# Side-chain changes in a minibinder against a bacterial Aha1-like protein

This site asks a binder to cover aromatic and methionine side chains while accommodating the serines, asparagines and charged residues around them. Burying nonpolar surface is generally favorable, but a polar group taken out of water needs a new partner. The target is a bacterial Activator of Hsp90 ATPase homologue 1/2-like C-terminal domain-containing protein, and the binder is a helical miniprotein of 73 residues. All structures and binding effects described here are computed predictions, with no measurement behind them.

Target sequence: MKKVKFTVAIDAPREKVWNVLWNDDTYKKWTSVFSEGSKAVSDWKEGSKIHFLDANNNGMYSMISKYVDNETMNFTHIGNIKNGEEQPQDETTQSWSGCTENYLLTDASGGTLLSVEMDMTEEFINYFNEKFPLALDFVKKLAEA

Starting binder: SIYTLPFYLALLVPFMTLEQLYEFRDALREHLRSLQRRYRRGEDPELIKMYEKDTKEIIEKVEKQIEKKKAEQ

Co-folded model of the target and the binder:
Amino acid sequence: MKKVKFTVAIDAPREKVWNVLWNDDTYKKWTSVFSEGSKAVSDWKEGSKIHFLDANNNGMYSMISKYVDNETMNFTHIGNIKNGEEQPQDETTQSWSGCTENYLLTDASGGTLLSVEMDMTEEFINYFNEKFPLALDFVKKLAEA
Amino acid sequence: SIYTLPFYLALLVPFMTLEQLYEFRDALREHLRSLQRRYRRGEDPELIKMYEKDTKEIIEKVEKQIEKKKAEQ
Repeated sequence: MKKVKFTVAIDAPREKVWNVLWNDDTYKKWTSVFSEGSKAVSDWKEGSKIHFLDANNNGMYSMISKYVDNETMNFTHIGNIKNGEEQPQDETTQSWSGCTENYLLTDASGGTLLSVEMDMTEEFINYFNEKFPLALDFVKKLAEA
Repeated sequence: SIYTLPFYLALLVPFMTLEQLYEFRDALREHLRSLQRRYRRGEDPELIKMYEKDTKEIIEKVEKQIEKKKAEQ
């Protein structure tokens, strides 16, 4: 696993960027670069679980390990969801459980600097370097509209 | 999150058993056929083509991992 970081400057206030990231309507749009029909289901509190689901209710569950409104959203990934149900951990999930995905919004030059830092296997670094900037550009477009 | 299926499962390819790799390949091939049908029906062609390209790339990685696992046995 390696840590990778992506940044984008957005000409909009942090509150608007935050809502684009995590509101269901816009979450589906910017994540469509990766997968169609994605949703995130959570109480949206630090220490809460979050379910990242596809259209068939399969996906993963994670913990919101840090939550500062309009500033910080950190996920620690735990395990798989199958048919809406959290699965027990096994050898496969233990290989990646504990990986992080951290979002940070800061004020910059009258707008927002969005930084995302995550754990990634070397095999998929090139794929993410191609795709994740497209996803963040979609966040930028939605927030600036 | 970026860890939505099927992309999330693609991250697990290096850790899969041979049986899991065959099952994942079959699921990816069915997904590819579904995308091709949607493309023929005229659904969002740019987005469908992007998903098709991604799916083909993941299949290629799975097939390489299958061959690697077979050589290790």

Each variant makes one change to the baseline, the best design so far, and is compared with it. The starting binder is the first baseline.

## Tyr51Lys

Binder Tyr51, in helix 3, hydrogen bonds to the backbone of target Ser32 and rests against Ser32, Ser35 and Glu36. In the model, changing it to lysine probably leaves the binder holding the target less tightly. The variant cannot be placed reliably, so its contacts are unknown. A flexible cation may be a poor substitute for the ring and hydroxyl, even beside a glutamate. Tyr51 stays.

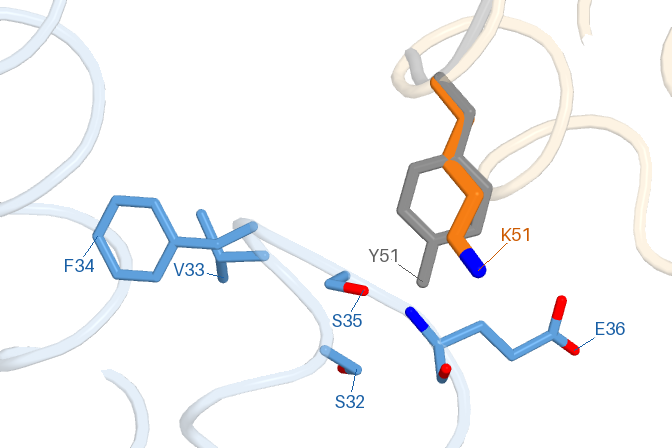
Tyr51Lys laid onto the baseline pose, with the old side chain in gray, the new one in orange and target residues Ser32 to Glu36 in blue. Here and below, any dashes link polar atoms that lie close in one sampled model; a bond that most other predictions lack is treated as absent in the text.

## Lys53Arg

Binder Lys53, also in helix 3, forms a salt bridge with target Glu130. On this prediction, arginine would make binding about the same. It keeps the bridge and also sits near the positive charge of target Lys131. Either cation seems able to serve the glutamate, and the baseline keeps lysine.

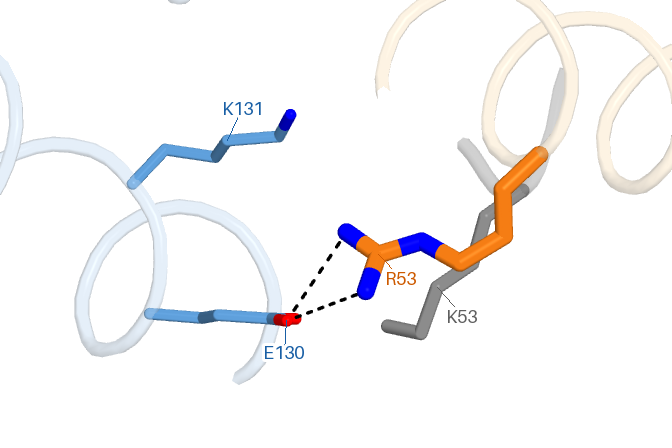
Lys53Arg beside target Glu130 and Lys131.

## Tyr51Arg

Arginine replaces the binder tyrosine that lies against target Ser32, Ser35 and Glu36. Carrying Tyr51Arg, the binder is expected to attach less firmly. No trustworthy arrangement of the complex emerges. Arginine has a flat end group and can donate hydrogen bonds, but those features apparently do not replace a phenol here. The change is dropped.

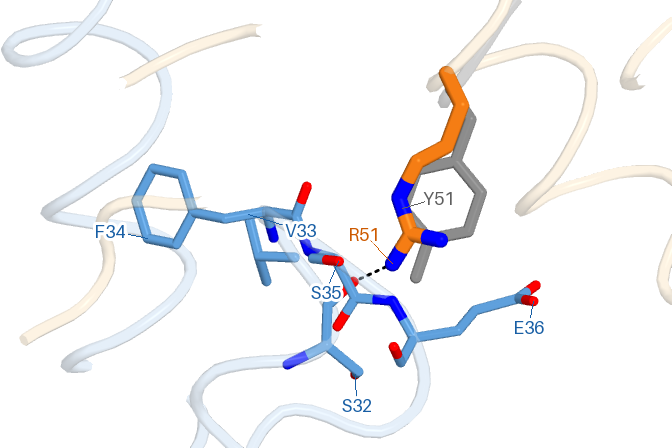
Tyr51Arg with target residues Ser32 to Glu36.

## Tyr51Ile

This variant puts isoleucine in place of binder Tyr51, the hydrogen bond partner of the target's Ser32 backbone. The change probably loosens modelled binding, and the binder's placement is uncertain. Isoleucine is shorter and has no polar tip, which suggests that nonpolar bulk alone is insufficient. The baseline is unchanged.

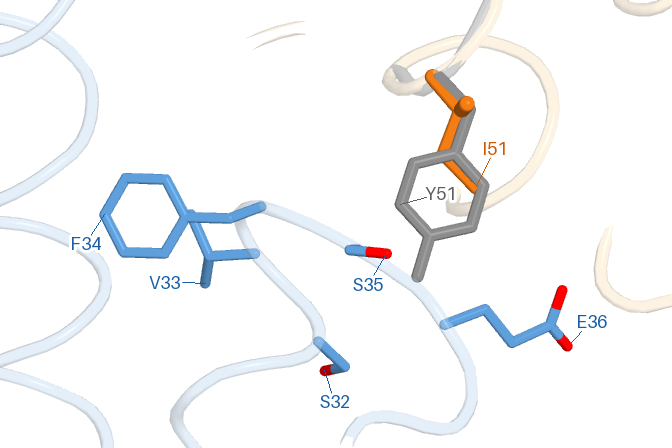
Tyr51Ile laid onto the baseline pose, beside target residues Ser32 to Glu36.

## Thr4His

Binder Thr4, in the N-terminal loop, only grazes target Phe34, Ser35 and Ser38. On this prediction, histidine would make little difference to binding. It lies loosely near target Asp54 and Asn56, while binder Ser1 loses its backbone hydrogen bond to target Tyr27 and binder Ile2 leaves target Phe34 and Phe132. The loop seems able to rearrange at little cost. Thr4 is retained.

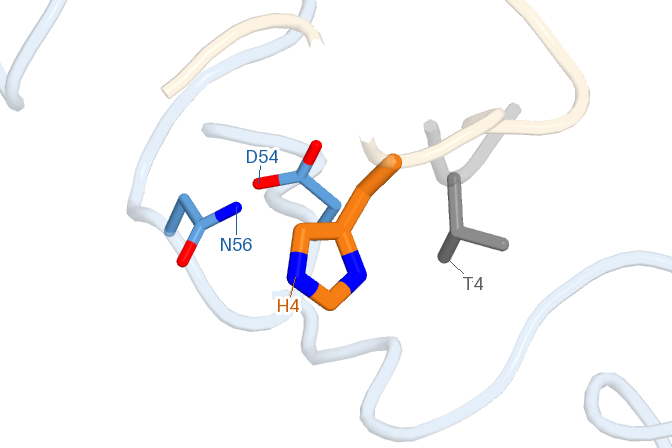
Thr4His near target Asp54 and Asn56, with the old binder laid onto the new pose.

## Tyr51Glu

Glutamate takes the place of binder Tyr51, whose ring lies along target Ser32, Ser35 and Glu36. With this change, the binder is predicted to attach less firmly. The model does not settle on a geometry. Repulsion from target Glu36 could contribute, but cations also fare worse here, so loss of the tyrosine is the simpler explanation. The change is set aside.

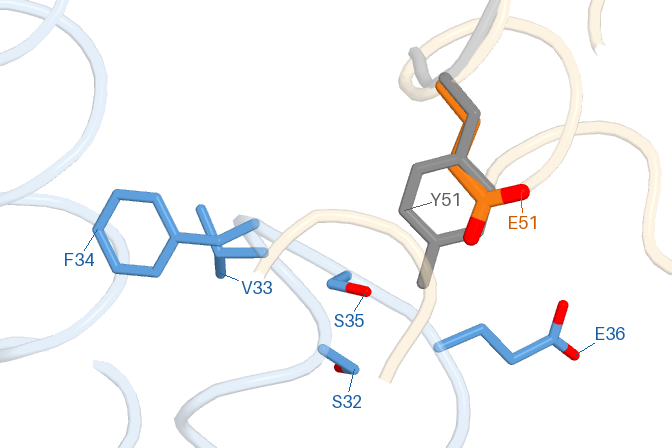
Tyr51Glu laid onto the baseline pose, with target residues Ser32 to Glu36.

## Tyr51Met

Methionine is substituted for binder Tyr51, again facing target Ser32, Ser35 and Glu36. Probably, by this computation, it leaves the binder bound less tightly. There is no dependable structure from which to read contacts. Even a pliable nonpolar chain appears unable to match tyrosine's combination of ring and hydroxyl, and Tyr51 remains.

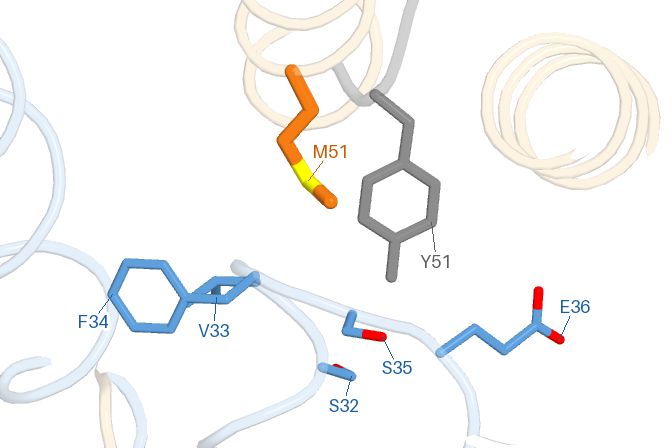
Tyr51Met alongside target residues Ser32 to Glu36.

## Met50Gln

Binder Met50, in helix 3, leans on target Val33 and Lys131. On this prediction, glutamine would make binding weaker. Its position in the complex is unresolved. The two side chains are similar in length, so the likely cost is putting an amide against valine and the hydrocarbon stem of lysine. The baseline keeps Met50.

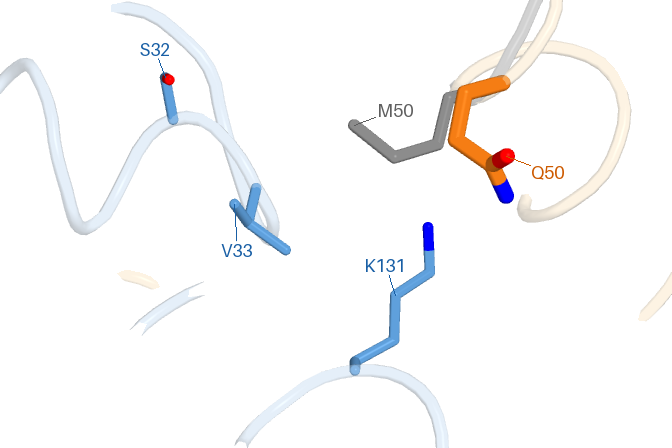
Met50Gln laid onto the baseline pose, near target Ser32, Val33 and Lys131.

## Lys61Ile

Farther along helix 3, binder Lys61 lies against target Glu123 and Phe124 without forming a salt bridge. Carrying isoleucine here, the binder is predicted to attach far more firmly, and this variant becomes the baseline.

Ile61 contacts target Phe124, and the binder shifts on the site. Binder Thr4 gains a backbone hydrogen bond to target Ser35, and binder Pro6 meets target Phe34 and Phe128. Meanwhile, binder Ser1 lets go of target Tyr27 and Phe52, and binder Ile2 leaves target Phe34. A compact hydrocarbon plausibly covers the Phe124 ring without the cost of drawing a charge out of water, though some of the gain may come from the shift.

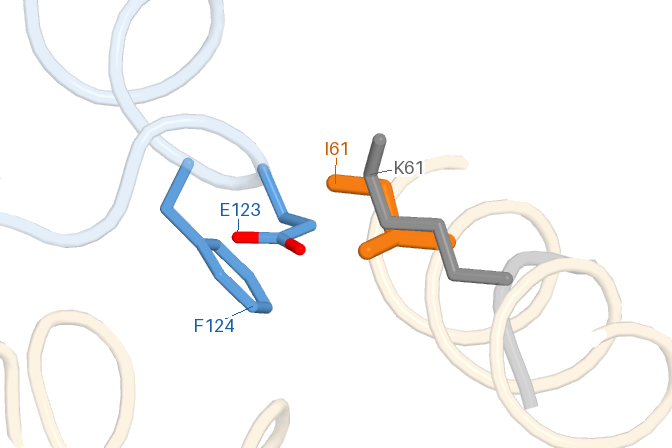
Lys61Ile with target Glu123 and Phe124.

## Met16Leu

Binder Met16, in the loop after helix 1, has no consistent contact with the target. Leucine probably leaves modelled binding about as tight. It brushes target Thr92, and contacts are exchanged elsewhere: for example, binder Pro6 gains target Tyr127 while binder Leu12 loses target Trp96. These exchanges may offset one another. The change is not carried forward.

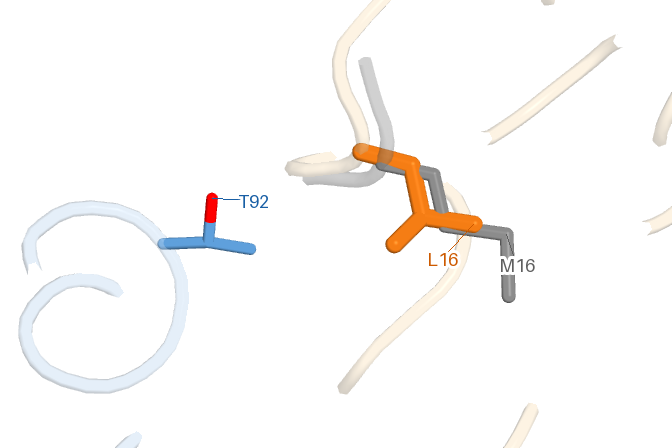
Met16Leu near target Thr92.

## Leu12Ser

Binder Leu12, in helix 1, sits against target Trp96. On this prediction, serine would make binding stronger, and it joins Ile61 in the baseline.

Ser12 hydrogen bonds to that tryptophan, which binder Tyr8 now also contacts. Binder Phe7 gains target Phe34 and Phe128 and leaves Glu101, while binder Leu9 loses target Phe128. Tryptophan offers a polar NH as well as a broad ring, so a small hydroxyl side chain can partner it and may leave room for the neighboring aromatics to settle.

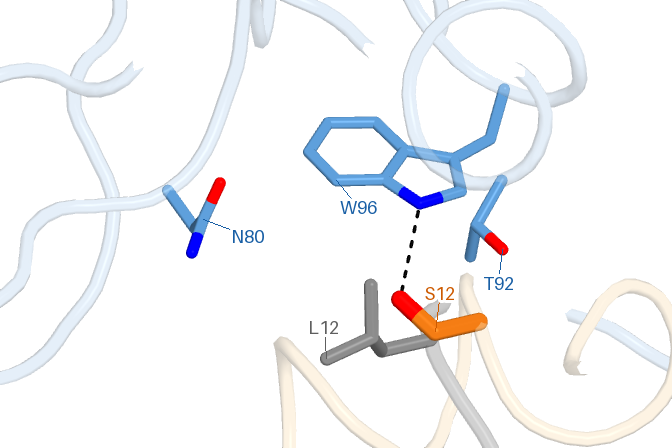
Leu12Ser with target Asn80, Thr92 and Trp96.

## Leu5Asn

In the current baseline, binder Leu5 in the N-terminal loop touches target Phe52 and Gly59. Carrying asparagine instead, the binder is expected to attach more firmly, and the change is kept.

Asn5 makes only glancing contact with target Ser35 and Ser38, which does not explain the gain. Elsewhere, binder Ser1 acquires a hydrogen bond to target Asn58, and binder Tyr3 settles against target Asp54 and Gly59. Binder Thr4, Tyr8 and Phe15 lose contacts with target Asp54, Asn80 and Trp96, respectively. The benefit may lie in letting the loop adopt a different arrangement.

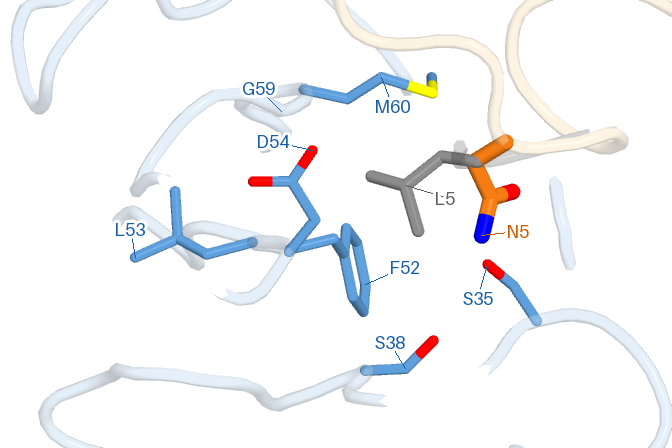
Leu5Asn with target Ser35, Ser38, Phe52, Leu53, Asp54, Gly59 and Met60.

## Ala10Arg

Binder Ala10, in helix 1, nestles against target Phe124 and Phe128 while its backbone hydrogen bonds to target Thr121. In the model, arginine probably leaves the binder bound less tightly.

Arg10 keeps the backbone bonding, forms a salt bridge with target Glu101, hydrogen bonds to His77 and lies along Met118, Met120 and Phe128. However, it no longer contacts target Phe124, and binder Ser1 loses its hold on target Asn58. Accommodating a large charged group may cost more than the new interactions repay. Ala10 stays.

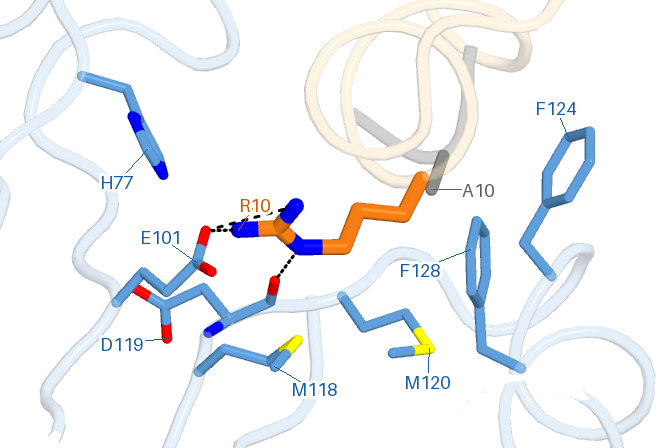
Ala10Arg among target His77, Glu101, Met118, Asp119, Met120, Phe124 and Phe128.

## Tyr8Pro

Binder Tyr8, in helix 1, spans target Met60 and Trp96. On this prediction, proline would make binding weaker. It touches target Gly59 and Met60 but not Trp96, and the binder's N-terminal loop rearranges, with Thr4 gaining hydrogen bonds and Ser1 and Tyr3 losing contacts. Losing the aromatic ring probably matters, and proline may also strain the helix because it lacks a backbone NH. Tyr8 is retained.

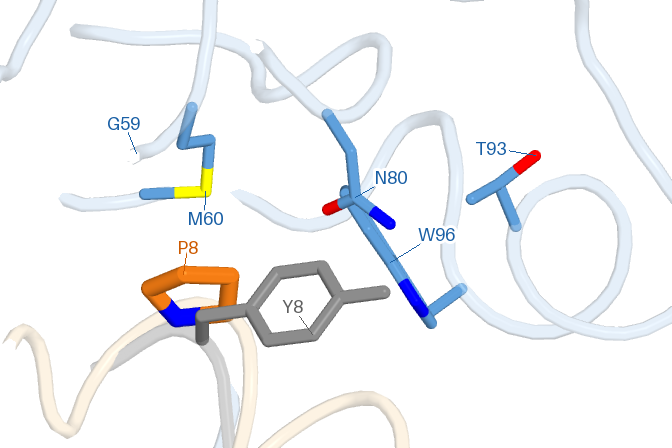
Tyr8Pro with target Gly59, Met60, Asn80, Thr93 and Trp96.

## Ile61Asn

Binder Ile61 now rests on both Glu123 and Phe124 of the target. Carrying asparagine here, the binder is predicted to attach less firmly. Asn61 still reaches target Phe124 but not Glu123, and binder Ser1 and Tyr3 lose contacts. Together with the lysine comparison, this suggests that the patch prefers a nonpolar partner. The baseline keeps isoleucine.

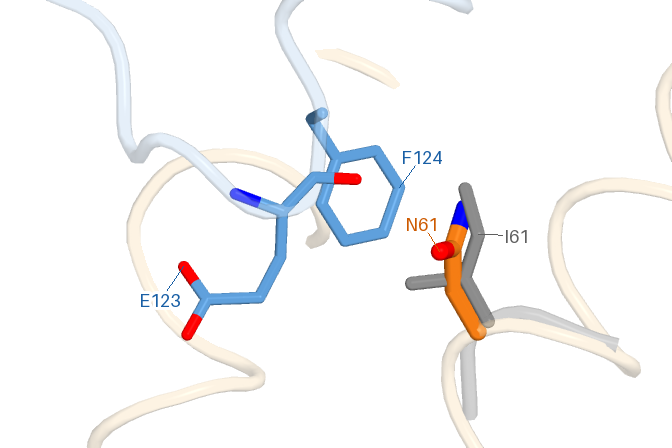
Ile61Asn beside target Glu123 and Phe124.

## Gln20Tyr

Binder Gln20, in helix 2, hydrogen bonds to target Asp90 and Thr92. Tyrosine probably leaves computed binding about as tight. The ring only skims target Thr92, and the hydrogen bonds disappear. They may be worth little because water can serve the same groups. Gln20 remains.

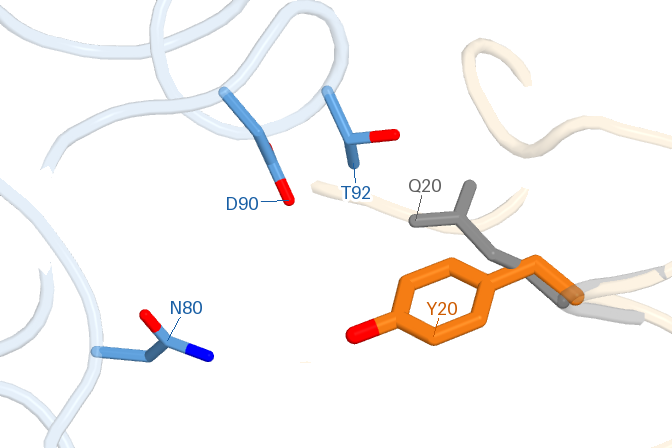
Gln20Tyr near target Asn80, Asp90 and Thr92.

## Met16Leu alongside Asn5 and Ser12

The same loop change is applied to the current baseline, where binder Met16 lightly touches target Thr92. On this prediction, leucine would make binding essentially no different. It is just as loosely engaged with Thr92. Among other shifts, binder Val13 gains target Glu123 and binder Ser12 loses its hydrogen bond to target Trp96, which cautions against crediting that bond alone for serine's benefit. Met16 stays.

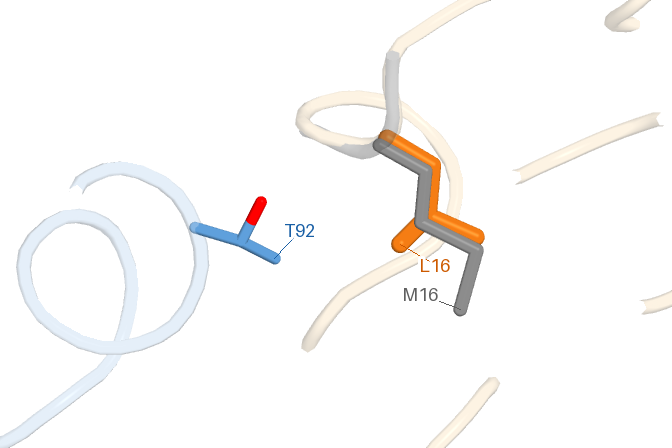
Met16Leu beside target Thr92.

## Gln65Met

Binder Gln65, late in helix 3, makes marginal contact with target Glu123. Carrying methionine, the binder is expected to attach with about equal firmness. Met65 lies more fully against that glutamate, but covering a charged residue at the edge of the site probably buys little. The baseline is unchanged.

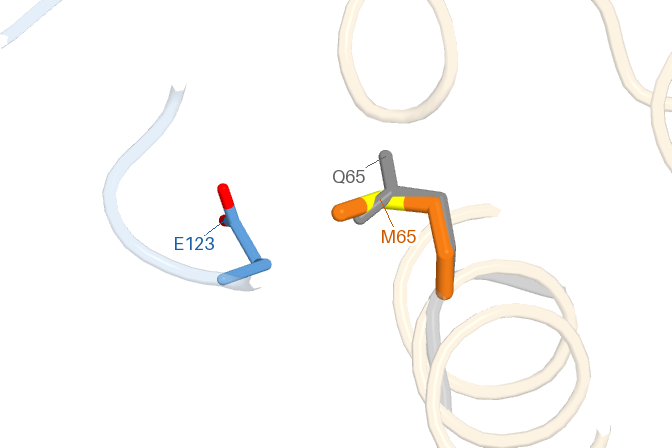
Gln65Met with target Glu123.

## Phe7Tyr

Binder Phe7, in helix 1, sits among target Phe34, Glu101, Met118, Phe128 and Phe132. In the model, tyrosine probably leaves the binder bound about as tightly. Tyr7 keeps target Met118 and Phe128, adds His77 and hydrogen bonds to the backbone of Asp119, while giving up Phe34, Glu101 and Phe132. The polar gain seems to balance the lost packing, and Phe7 is retained.

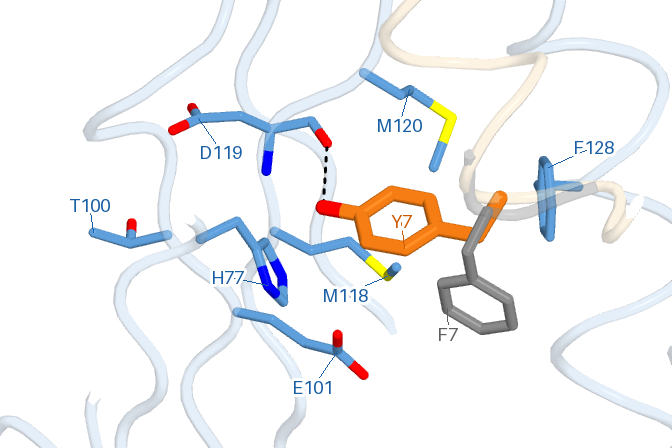
Phe7Tyr among target His77, Thr100, Glu101, Met118, Asp119, Met120 and Phe128.

## Leu5Asn, Leu12Ser and Lys61Ile together

The best design in the series carries these three changes. It is predicted to bind far more tightly than the starting binder, and its interface is modelled with confidence.

Final binder: SIYTNPFYLALSVPFMTLEQLYEFRDALREHLRSLQRRYRRGEDPELIKMYEKDTKEIIEIVEKQIEKKKAEQ

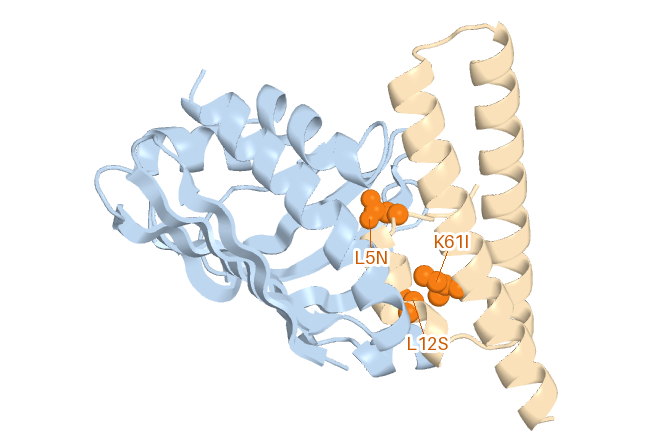
The whole final complex, with the target in pale blue, the binder in pale orange and the side chains of binder Asn5, Ser12 and Ile61 as orange spheres.

## What this target wants from a binder

The predictions favor a largely nonpolar helix 1 laid across the target's aromatic residues. Binder Pro6 and Phe7 cover target Phe34 and Phe128, with tyrosine also tolerated at position 7, while binder Tyr8 and Leu11 meet target Trp96. Small side chains have a place here too: alanine is preferred to arginine at binder position 10, and serine to leucine at 12. In the preceding loop, asparagine is favored over leucine at 5, probably indirectly.

On helix 3, the predictions favor binder Tyr51 against target Ser32, Ser35 and Glu36, binder Met50 against target Val33, and a nonpolar residue such as isoleucine at binder position 61 against target Phe124. Binder Lys53 and Asp54 supply complementary charges for target Glu130 and Lys131. The substitutions tried at binder positions 4, 16, 20, 53 and 65 make little predicted difference.

On this evidence, the changes to avoid in the binder are charged or aliphatic replacements for Tyr51, polar residues at 50 or 61, proline at 8 and a large cation at 10. Added contacts alone are a poor guide, since the predictions seem to reward a side chain only when its size and polarity suit the place it occupies.